Scientist: The target is a DUF1798 family protein from Bacillaceae: MEKYSDVMKQSSALLETVDEGLQHMQTLLKHGKYEATISLFEDIVQAFSTIEKSVLNLPEELLTDDIQSLTGKVRNALDSVVDAYEANRYGSVRELLQFTLLPVYRKWAKELNRTFTLYVVS

The starting antibody Fv is: VH: QVQLVQSGAEVKKPGASVKVSCKASGYSFTKSSFHWVRQAPGQGLEWMGRISPKYDVTKYAPRLQDRVTMTRDTSTSTVYMELSSLRSEDTAVYYCARAEPAGSYDEPPRLYWGQGTTVTVSS VL: DVVMTQSPLSLPVTLGQPASISCKSSQSHQTIFISKRLNWFQQRPGQSPRRLIYKASNRDSGVPDRFSGSGSGTDFTLKISRVEAEDVGVYYCMQSVLFTLTFGQGTRLEIK

Structure prediction before any mutation:
Amino acid sequence: MEKYSDVMKQSSALLETVDEGLQHMQTLLKHGKYEATISLFEDIVQAFSTIEKSVLNLPEELLTDDIQSLTGKVRNALDSVVDAYEANRYGSVRELLQFTLLPVYRKWAKELNRTFTLYVVS
Amino acid sequence: QVQLVQSGAEVKKPGASVKVSCKASGYSFTKSSFHWVRQAPGQGLEWMGRISPKYDVTKYAPRLQDRVTMTRDTSTSTVYMELSSLRSEDTAVYYCARAEPAGSYDEPPRLYWGQGTTVTVSS
Amino acid sequence: DVVMTQSPLSLPVTLGQPASISCKSSQSHQTIFISKRLNWFQQRPGQSPRRLIYKASNRDSGVPDRFSGSGSGTDFTLKISRVEAEDVGVYYCMQSVLFTLTFGQGTRLEIK
Repeated sequence: MEKYSDVMKQSSALLETVDEGLQHMQTLLKHGKYEATISLFEDIVQAFSTIEKSVLNLPEELLTDDIQSLTGKVRNALDSVVDAYEANRYGSVRELLQFTLLPVYRKWAKELNRTFTLYVVS
Repeated sequence: QVQLVQSGAEVKKPGASVKVSCKASGYSFTKSSFHWVRQAPGQGLEWMGRISPKYDVTKYAPRLQDRVTMTRDTSTSTVYMELSSLRSEDTAVYYCARAEPAGSYDEPPRLYWGQGTTVTVSS
Repeated sequence: DVVMTQSPLSLPVTLGQPASISCKSSQSHQTIFISKRLNWFQQRPGQSPRRLIYKASNRDSGVPDRFSGSGSGTDFTLKISRVEAEDVGVYYCMQSVLFTLTFGQGTRLEIK
């Protein structure tokens, strides 16, 4: 259906944009430019929320247990990063990004893109 | 333990500016963030913005961003909120609120409120 | 933009009776953060606000146990099990995310 194909294409593009944003954030944190990351992170959270809503509107057969579980893990990782920012603990922000958020986000994005590819091809 | 002392009441004319100060005591000034929240007579609380004194980074409410400026003076442990182009609807009590990091990573920062500063805008 | 909607806006209560205040958040943009960052504040007449509840259900230090918070998702409730005269004031829900504070309209609690 064209409706779902457009949603998947937009979501896949946004997934790539978020990955680029996370890499940029990682670079800024490495160089001690912590405060510069706050607005970038707000954009990342907004983009995640958009993707999450789009995923929830897909046909139920595409919402596998793995996708739902990984979505929850990304949300929890984002939530932990917010807590660290609000505590002014930017070393924790860097750690959470490197060891928690980025790994789970990439696994989630990979699973979403794999599912989108199978749907579009089939 | 944490005391916030705000500057005194002010009476201003429309079109003027007001600059309210908030002096923090204690050694943790640069570890804190400071919010400004105002309350018009009989009305609710309205967030105006926040400043991080350590990094000199600000975030303002979109409705006010063209008229508000927040600054700090680390040598006197003081933050400032300046509101320009005053209108009668800017009549309010202006609070500073210090967000001090809690002892535990899992706890949100605690908020400590100043006594408030009454700003009256009248012709 | 997050909007926090409280109900009721006016709450007359008989001394010793329970009170309940609802806070609902708009769903358009912050569903993933709201429940862990929902606070309740009390403002007694002529005083600065005081936090009662943080993270939706945790009582702040020195807050009597007759105050409790609950809720998840976008729907939250503050309860006072037995209202006392000192509870008169305005109650605000507030969300704090990435240094932005968003307040509900307030609920004025009065003794009838």

What does the site look like?

Colleague: It is mostly helical. VL Leu98 and VL Phe99 cover a hydrophobic patch formed by the target's Ile38, Phe41, Val82 and Tyr85. Among the target's nearby acids, Glu42 pairs with VH Lys59, and Asp79 and Asp83 with VL Lys36 and VL Arg37.

All structures and binding effects here are computed, not measured. Numbering is sequential along each chain, and residues without VH or VL belong to the target.

Scientist: Is binding gained or reduced with VH S33W plus VH Y105P?

Colleague: Gained, by a large predicted margin, so this mutant becomes the reference, our best so far. VH Ser33 only grazes Asp-free ground at Asn88, whereas the tryptophan rests against Ile38. VH Tyr105 lies against Ala84 and Arg89, while the proline has no stable contact. The pose shifts, bringing VH Arg50 into a salt bridge with Glu42 and VH Pro101 onto Ala87. Covering Ile38 with a large ring plausibly helps, but neither substitution is tested alone.

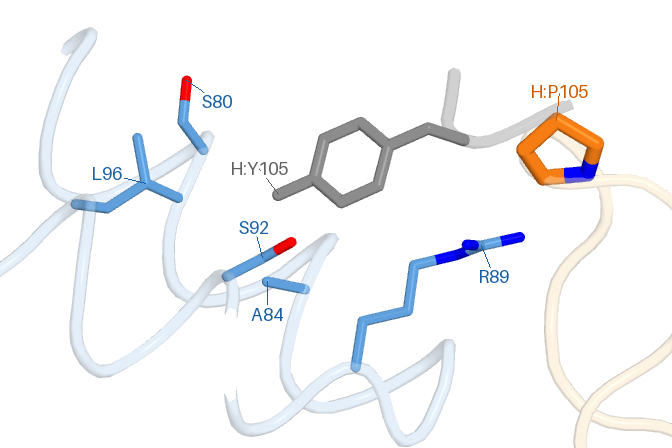
VH Y105P near Ala84 and Arg89, with the old side chain gray, the new one orange and target residues blue. The close-ups each come from a single predicted structure, whose polar contacts are dashed; the text counts only contacts that most of the models share.

Scientist: Would VH P101V with VL L98Q be expected to raise or lower binding?

Colleague: Lower it sharply, most likely. In the reference, VH Pro101 touches Ala87 and Asn88, and VL Leu98 nestles among Phe41, Glu42, Val82 and Tyr85. The mutant cannot be placed reliably, so its contacts are unknown. A polar amide may suit that patch poorly, though losing the rigid proline could also matter.

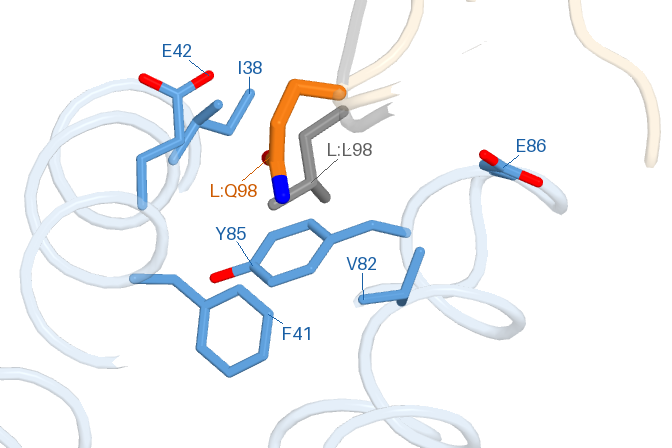
VL L98Q, with the target's Phe41, Val82 and Tyr85.

Scientist: Is binding lower or higher after VH V57Y and VL R37K?

Colleague: Lower, as modelled. VH Val57 hardly reaches Glu35, while tyrosine meets Ile38 and hydrogen-bonds to the Ser39 backbone. VL Arg37 pairs with Asp79 and Asp83, bonds to the Asp79 backbone and leans on Val82. Lysine instead pairs with Asp83 and Glu86. Losing the arginine's hold may outweigh whatever tyrosine adds.

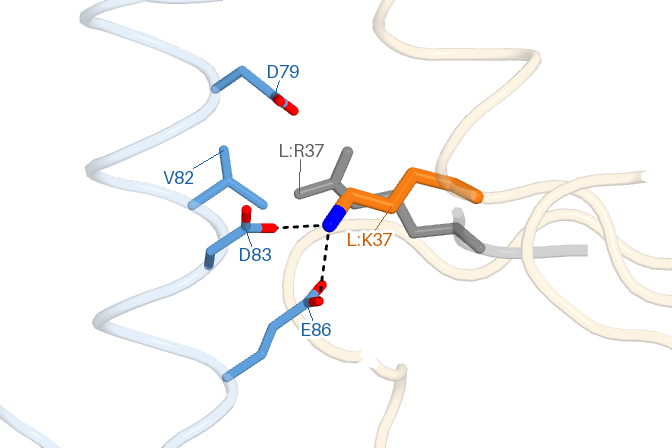
VL R37K beside Asp79, Val82, Asp83 and Glu86.

Scientist: Can I order VH R50N without worrying about losing binding?

Colleague: No, binding is predicted to drop. The shorter, neutral asparagine gives up the Glu42 salt bridge and finds no lasting partner. That lost charge pairing may explain the drop, even though VL Arg37 picks up a bridge to Glu86.

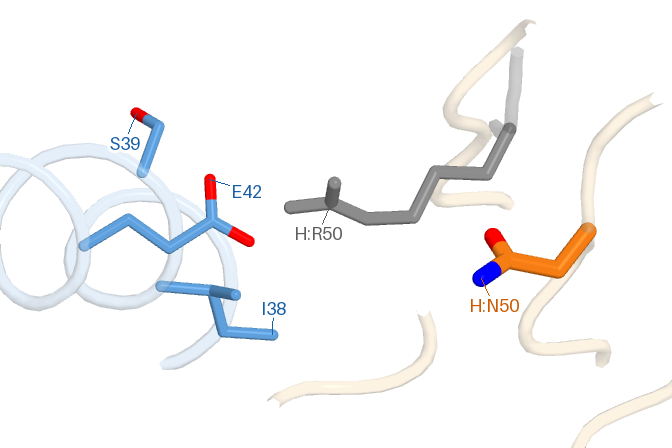
VH R50N, with the target's Ile38, Ser39 and Glu42.

Scientist: Does VL F33N enhance binding?

Colleague: Yes, predicted binding improves, and this mutant is the new reference. Both residues hydrogen-bond to Asp79 through their own backbone, but the phenylalanine's packing against that acid disappears. A small polar side chain may be more comfortable beside a carboxylate. The contacts don't fully explain the gain, since VH Arg50 also loses its Glu42 bridge, which therefore seems dispensable here.

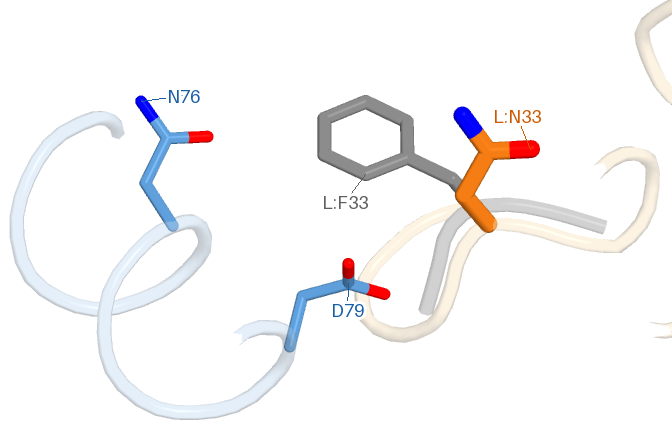
VL F33N beside Asn76 and Asp79.

Scientist: Is VL I32M with VL F99K favourable or unfavourable?

Colleague: Neither; it looks neutral in the prediction, so the reference stays. Methionine keeps the isoleucine's contact with Val45 and adds Val82. Where VL Phe99 rests on Glu86, lysine reaches Ile38 and forms hydrogen bonds with Glu86 and Asn88. Elsewhere, VH Trp33 gains a bond to Tyr90 and VH Lys31 loses one to Asn88. Added contacts need not bring a net benefit.

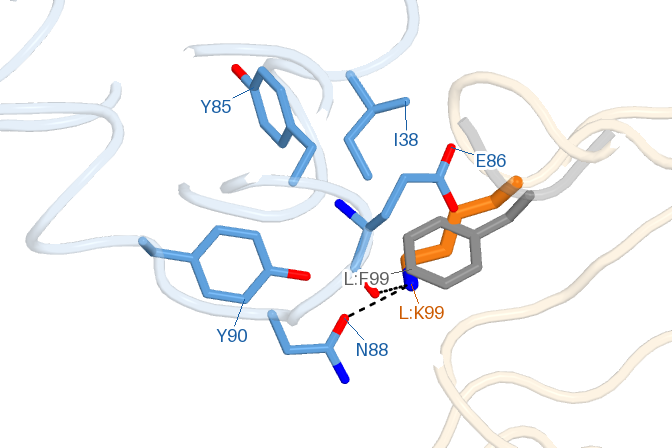
VL F99K among Ile38, Glu86 and Asn88.

Scientist: Is binding gained or reduced with VL I32L plus VL L98T?

Colleague: Reduced, by prediction. The new VL Leu32 extends beyond Val45 to Leu78, Asp79 and Val82. VL Thr98 hydrogen-bonds to Glu42 and retains Val82 and the backbone bond to Glu86, but loses the leucine's contacts with Ile38, Phe41 and Tyr85. Uncovering that hydrophobic patch is the likelier cost.

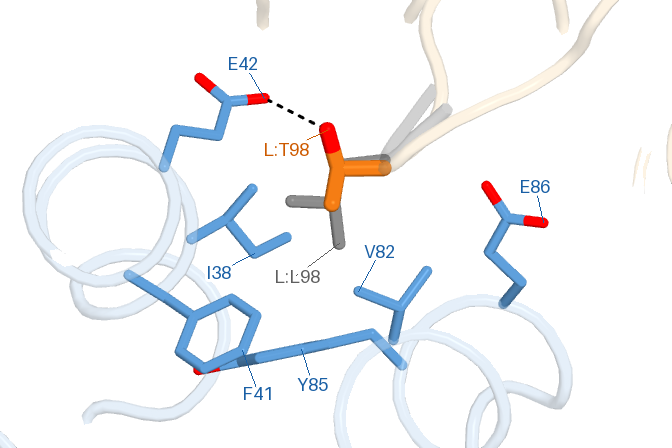
VL L98T, with Ile38, Phe41, Glu42 and Tyr85 around it.

Scientist: Relative to the reference, would VL R37K alone raise or lower binding?

Colleague: It is expected to lower it. Lysine again pairs with Asp83 and Glu86 and lets go of Asp79 and Val82, and the returning bridge from VH Arg50 to Glu42 doesn't compensate. With the substitution isolated, charge alone looks insufficient. Arginine's longer reach and flat guanidinium group probably let it engage the acids and backbone together.

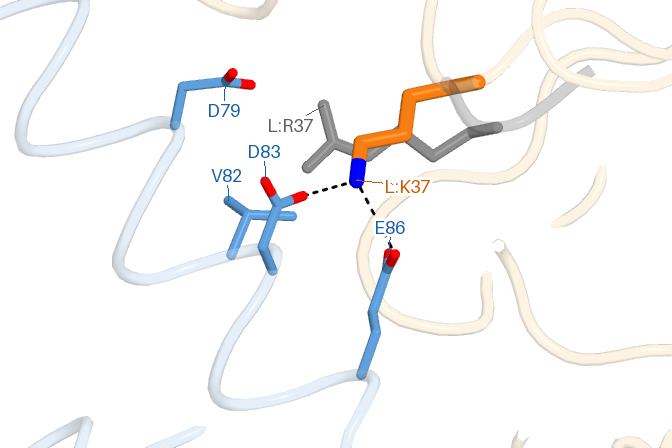
VL R37K, with the target's Asp79, Asp83 and Glu86.

Scientist: Is binding lower or higher after VL F99M?

Colleague: Neither; computed binding is essentially the same, and the reference keeps phenylalanine. Methionine lies against Glu86 just as the ring does, suggesting that this position doesn't need an aromatic side chain.

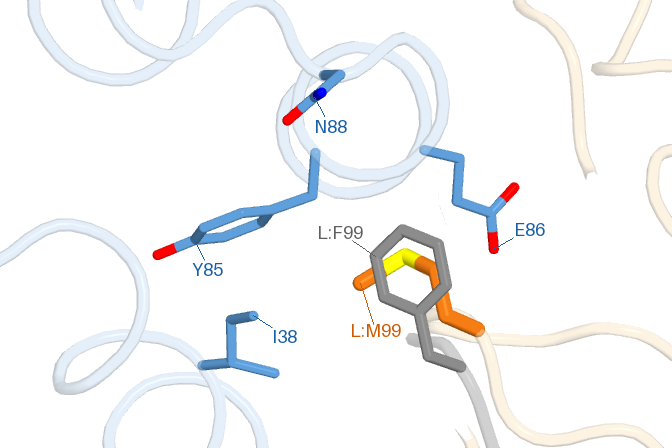
VL F99M near Tyr85 and Glu86.

Scientist: Can I order VL K36R with VL R37A and expect to keep binding?

Colleague: No, predicted binding falls steeply. VL Arg36 preserves the lysine's salt bridges to Asp79 and Asp83, but VL Ala37 keeps none of the original arginine's contacts. Together with the lysine mutant, this points to VL position 37, and an arginine next door apparently cannot stand in.

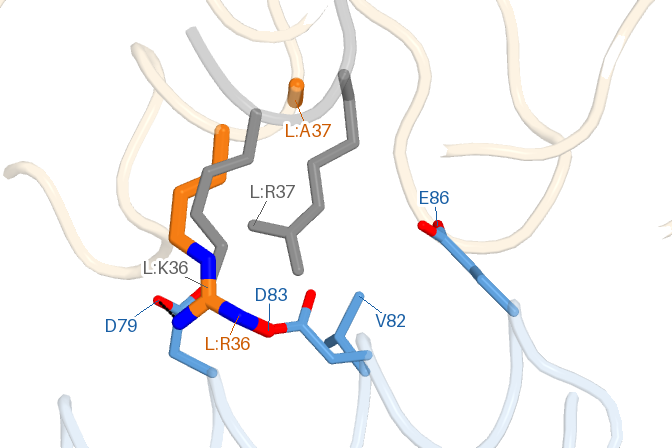
VL K36R and VL R37A facing Asp79, Val82 and Asp83.

Scientist: Does the mutant with VL N33D and VL L98S enhance binding?

Colleague: No, it is predicted to reduce binding greatly, and no trustworthy pose emerges. Aspartate would put a negative charge near Asp79, where VL Asn33 makes its backbone bond. Serine would be too small and polar to cover the patch beneath VL Leu98. Either or both could be responsible.

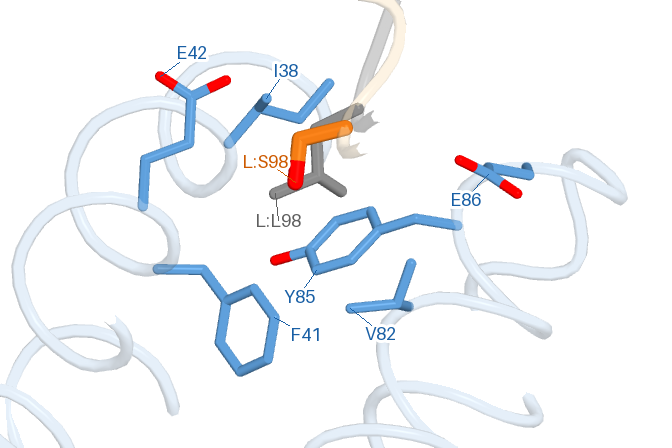
VL L98S, with the target's Ile38, Phe41, Val82 and Tyr85.

Scientist: Is VH P101Q favourable or unfavourable for binding?

Colleague: Neither; it is modelled as neutral and isn't carried forward. Contact moves from Asn88 with proline to Ala87 with glutamine, and VH Pro109 leaves Glu86. The proline ring doesn't appear essential at VH position 101.

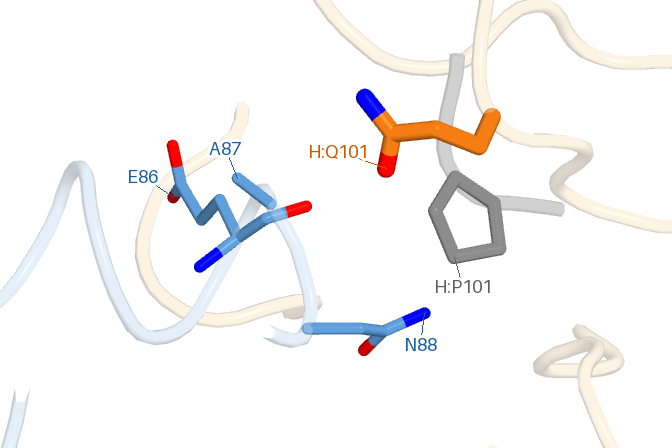
VH P101Q beside Glu86, Ala87 and Asn88.

Scientist: Is binding gained or reduced with VL T31L plus VL I32N?

Colleague: Reduced, in the prediction. VL Thr31 touches Phe48 and hydrogen-bonds to Ser49 and Glu52, whereas leucine merely brushes Arg75, Leu78 and Asp79. Asparagine trades the isoleucine's Val45 contact for Arg75 and a bond to Asn76. VL Asn33 and VL Arg37 also lose hydrogen bonds with Asp79, so the cost may come from unseating the whole CDR-L1 loop.

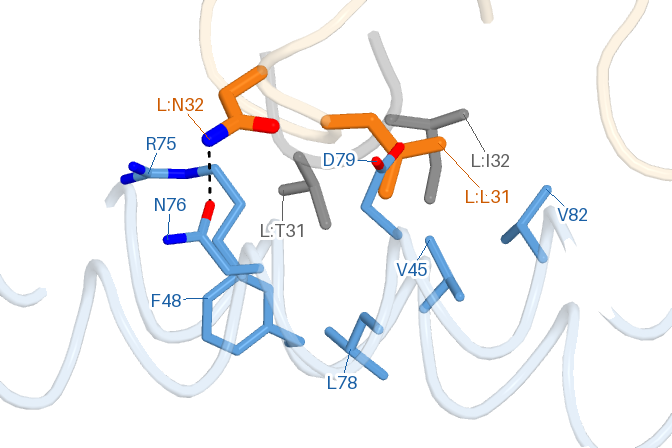
VL T31L and VL I32N, with Val45, Phe48, Arg75 and Asn76.

Scientist: Would VL T31P be expected to raise or lower binding?

Colleague: Neither; it would likely leave binding unchanged, and the reference stands. Proline loses the bonds to Ser49 and Glu52 but stays against Phe48, while VL Ile32 gains Leu78. Nonpolar contact may matter more here than the threonine's hydroxyl.

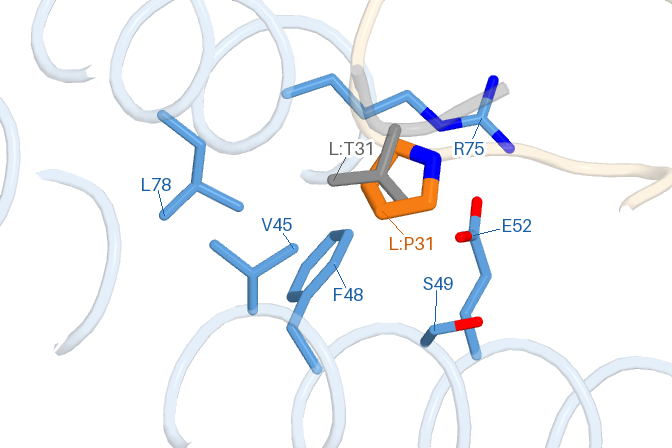
VL T31P near Phe48, Ser49 and Glu52.

Scientist: Is binding lower or higher after VH K54R and VH Y55E?

Colleague: Higher, as computed, making this the reference. VH Lys54 has no settled contact, but arginine lies along Tyr34 and Glu35. VH Tyr55 rests on Glu35; glutamate keeps that contact, adds Tyr34 and hydrogen-bonds to the backbone of Tyr34, Glu35 and Ala36. These residues begin a helix, where exposed backbone NH groups suit a carboxylate. Such capping may outweigh repulsion from nearby Glu35, perhaps eased by the arginine, but the substitutions' shares cannot be separated.

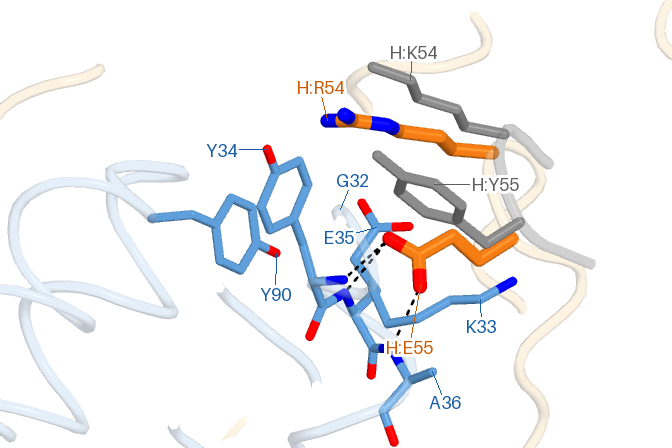
VH K54R and VH Y55E beside Tyr34, Glu35 and Ala36.

Scientist: Which design is best overall?

Colleague: That mutant, carrying VH S33W, K54R, Y55E and Y105P with VL F33N. It is predicted to bind far better than the start, with a confidently modelled interface.

Its sequence is: VH: QVQLVQSGAEVKKPGASVKVSCKASGYSFTKSWFHWVRQAPGQGLEWMGRISPREDVTKYAPRLQDRVTMTRDTSTSTVYMELSSLRSEDTAVYYCARAEPAGSPDEPPRLYWGQGTTVTVSS VL: DVVMTQSPLSLPVTLGQPASISCKSSQSHQTINISKRLNWFQQRPGQSPRRLIYKASNRDSGVPDRFSGSGSGTDFTLKISRVEAEDVGVYYCMQSVLFTLTFGQGTRLEIK

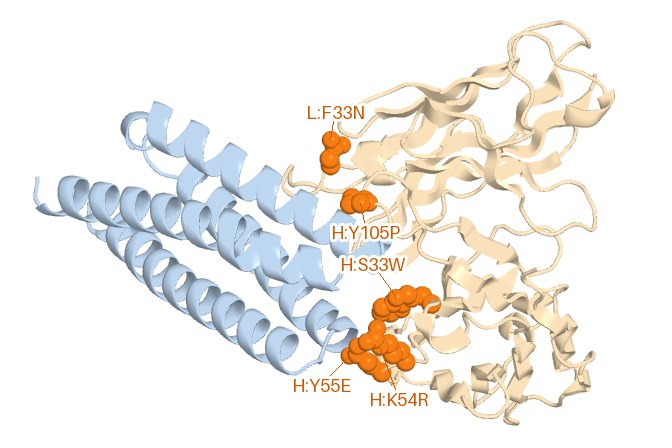
The whole final complex, with the target pale blue, the binder pale orange and side chains that differ from the start as orange spheres.

Scientist: So what does this target want from a binder?

Colleague: The predictions favour a hydrophobic centre with well-placed polar groups around it. That means leucine at VL 98 over Ile38, Phe41, Val82 and Tyr85, and arginine at VL 37 against Asp79 and Asp83. They prefer asparagine to phenylalanine at VL 33, and arginine to asparagine at VH 50. VH Trp33 on Ile38 is favoured together with VH Pro105, as is VH Arg54 together with VH Glu55 at the start of the helix.

VL 99 and VH 101 allow some variation, as do VL 31 and VL 32 where contact with Phe48 and Val45 survives. The predictions argue against replacing VL Arg37, even with lysine. From paired substitutions, they also argue against small or polar residues at VL 98, and against pulling CDR-L1 away from Val45 and Phe48.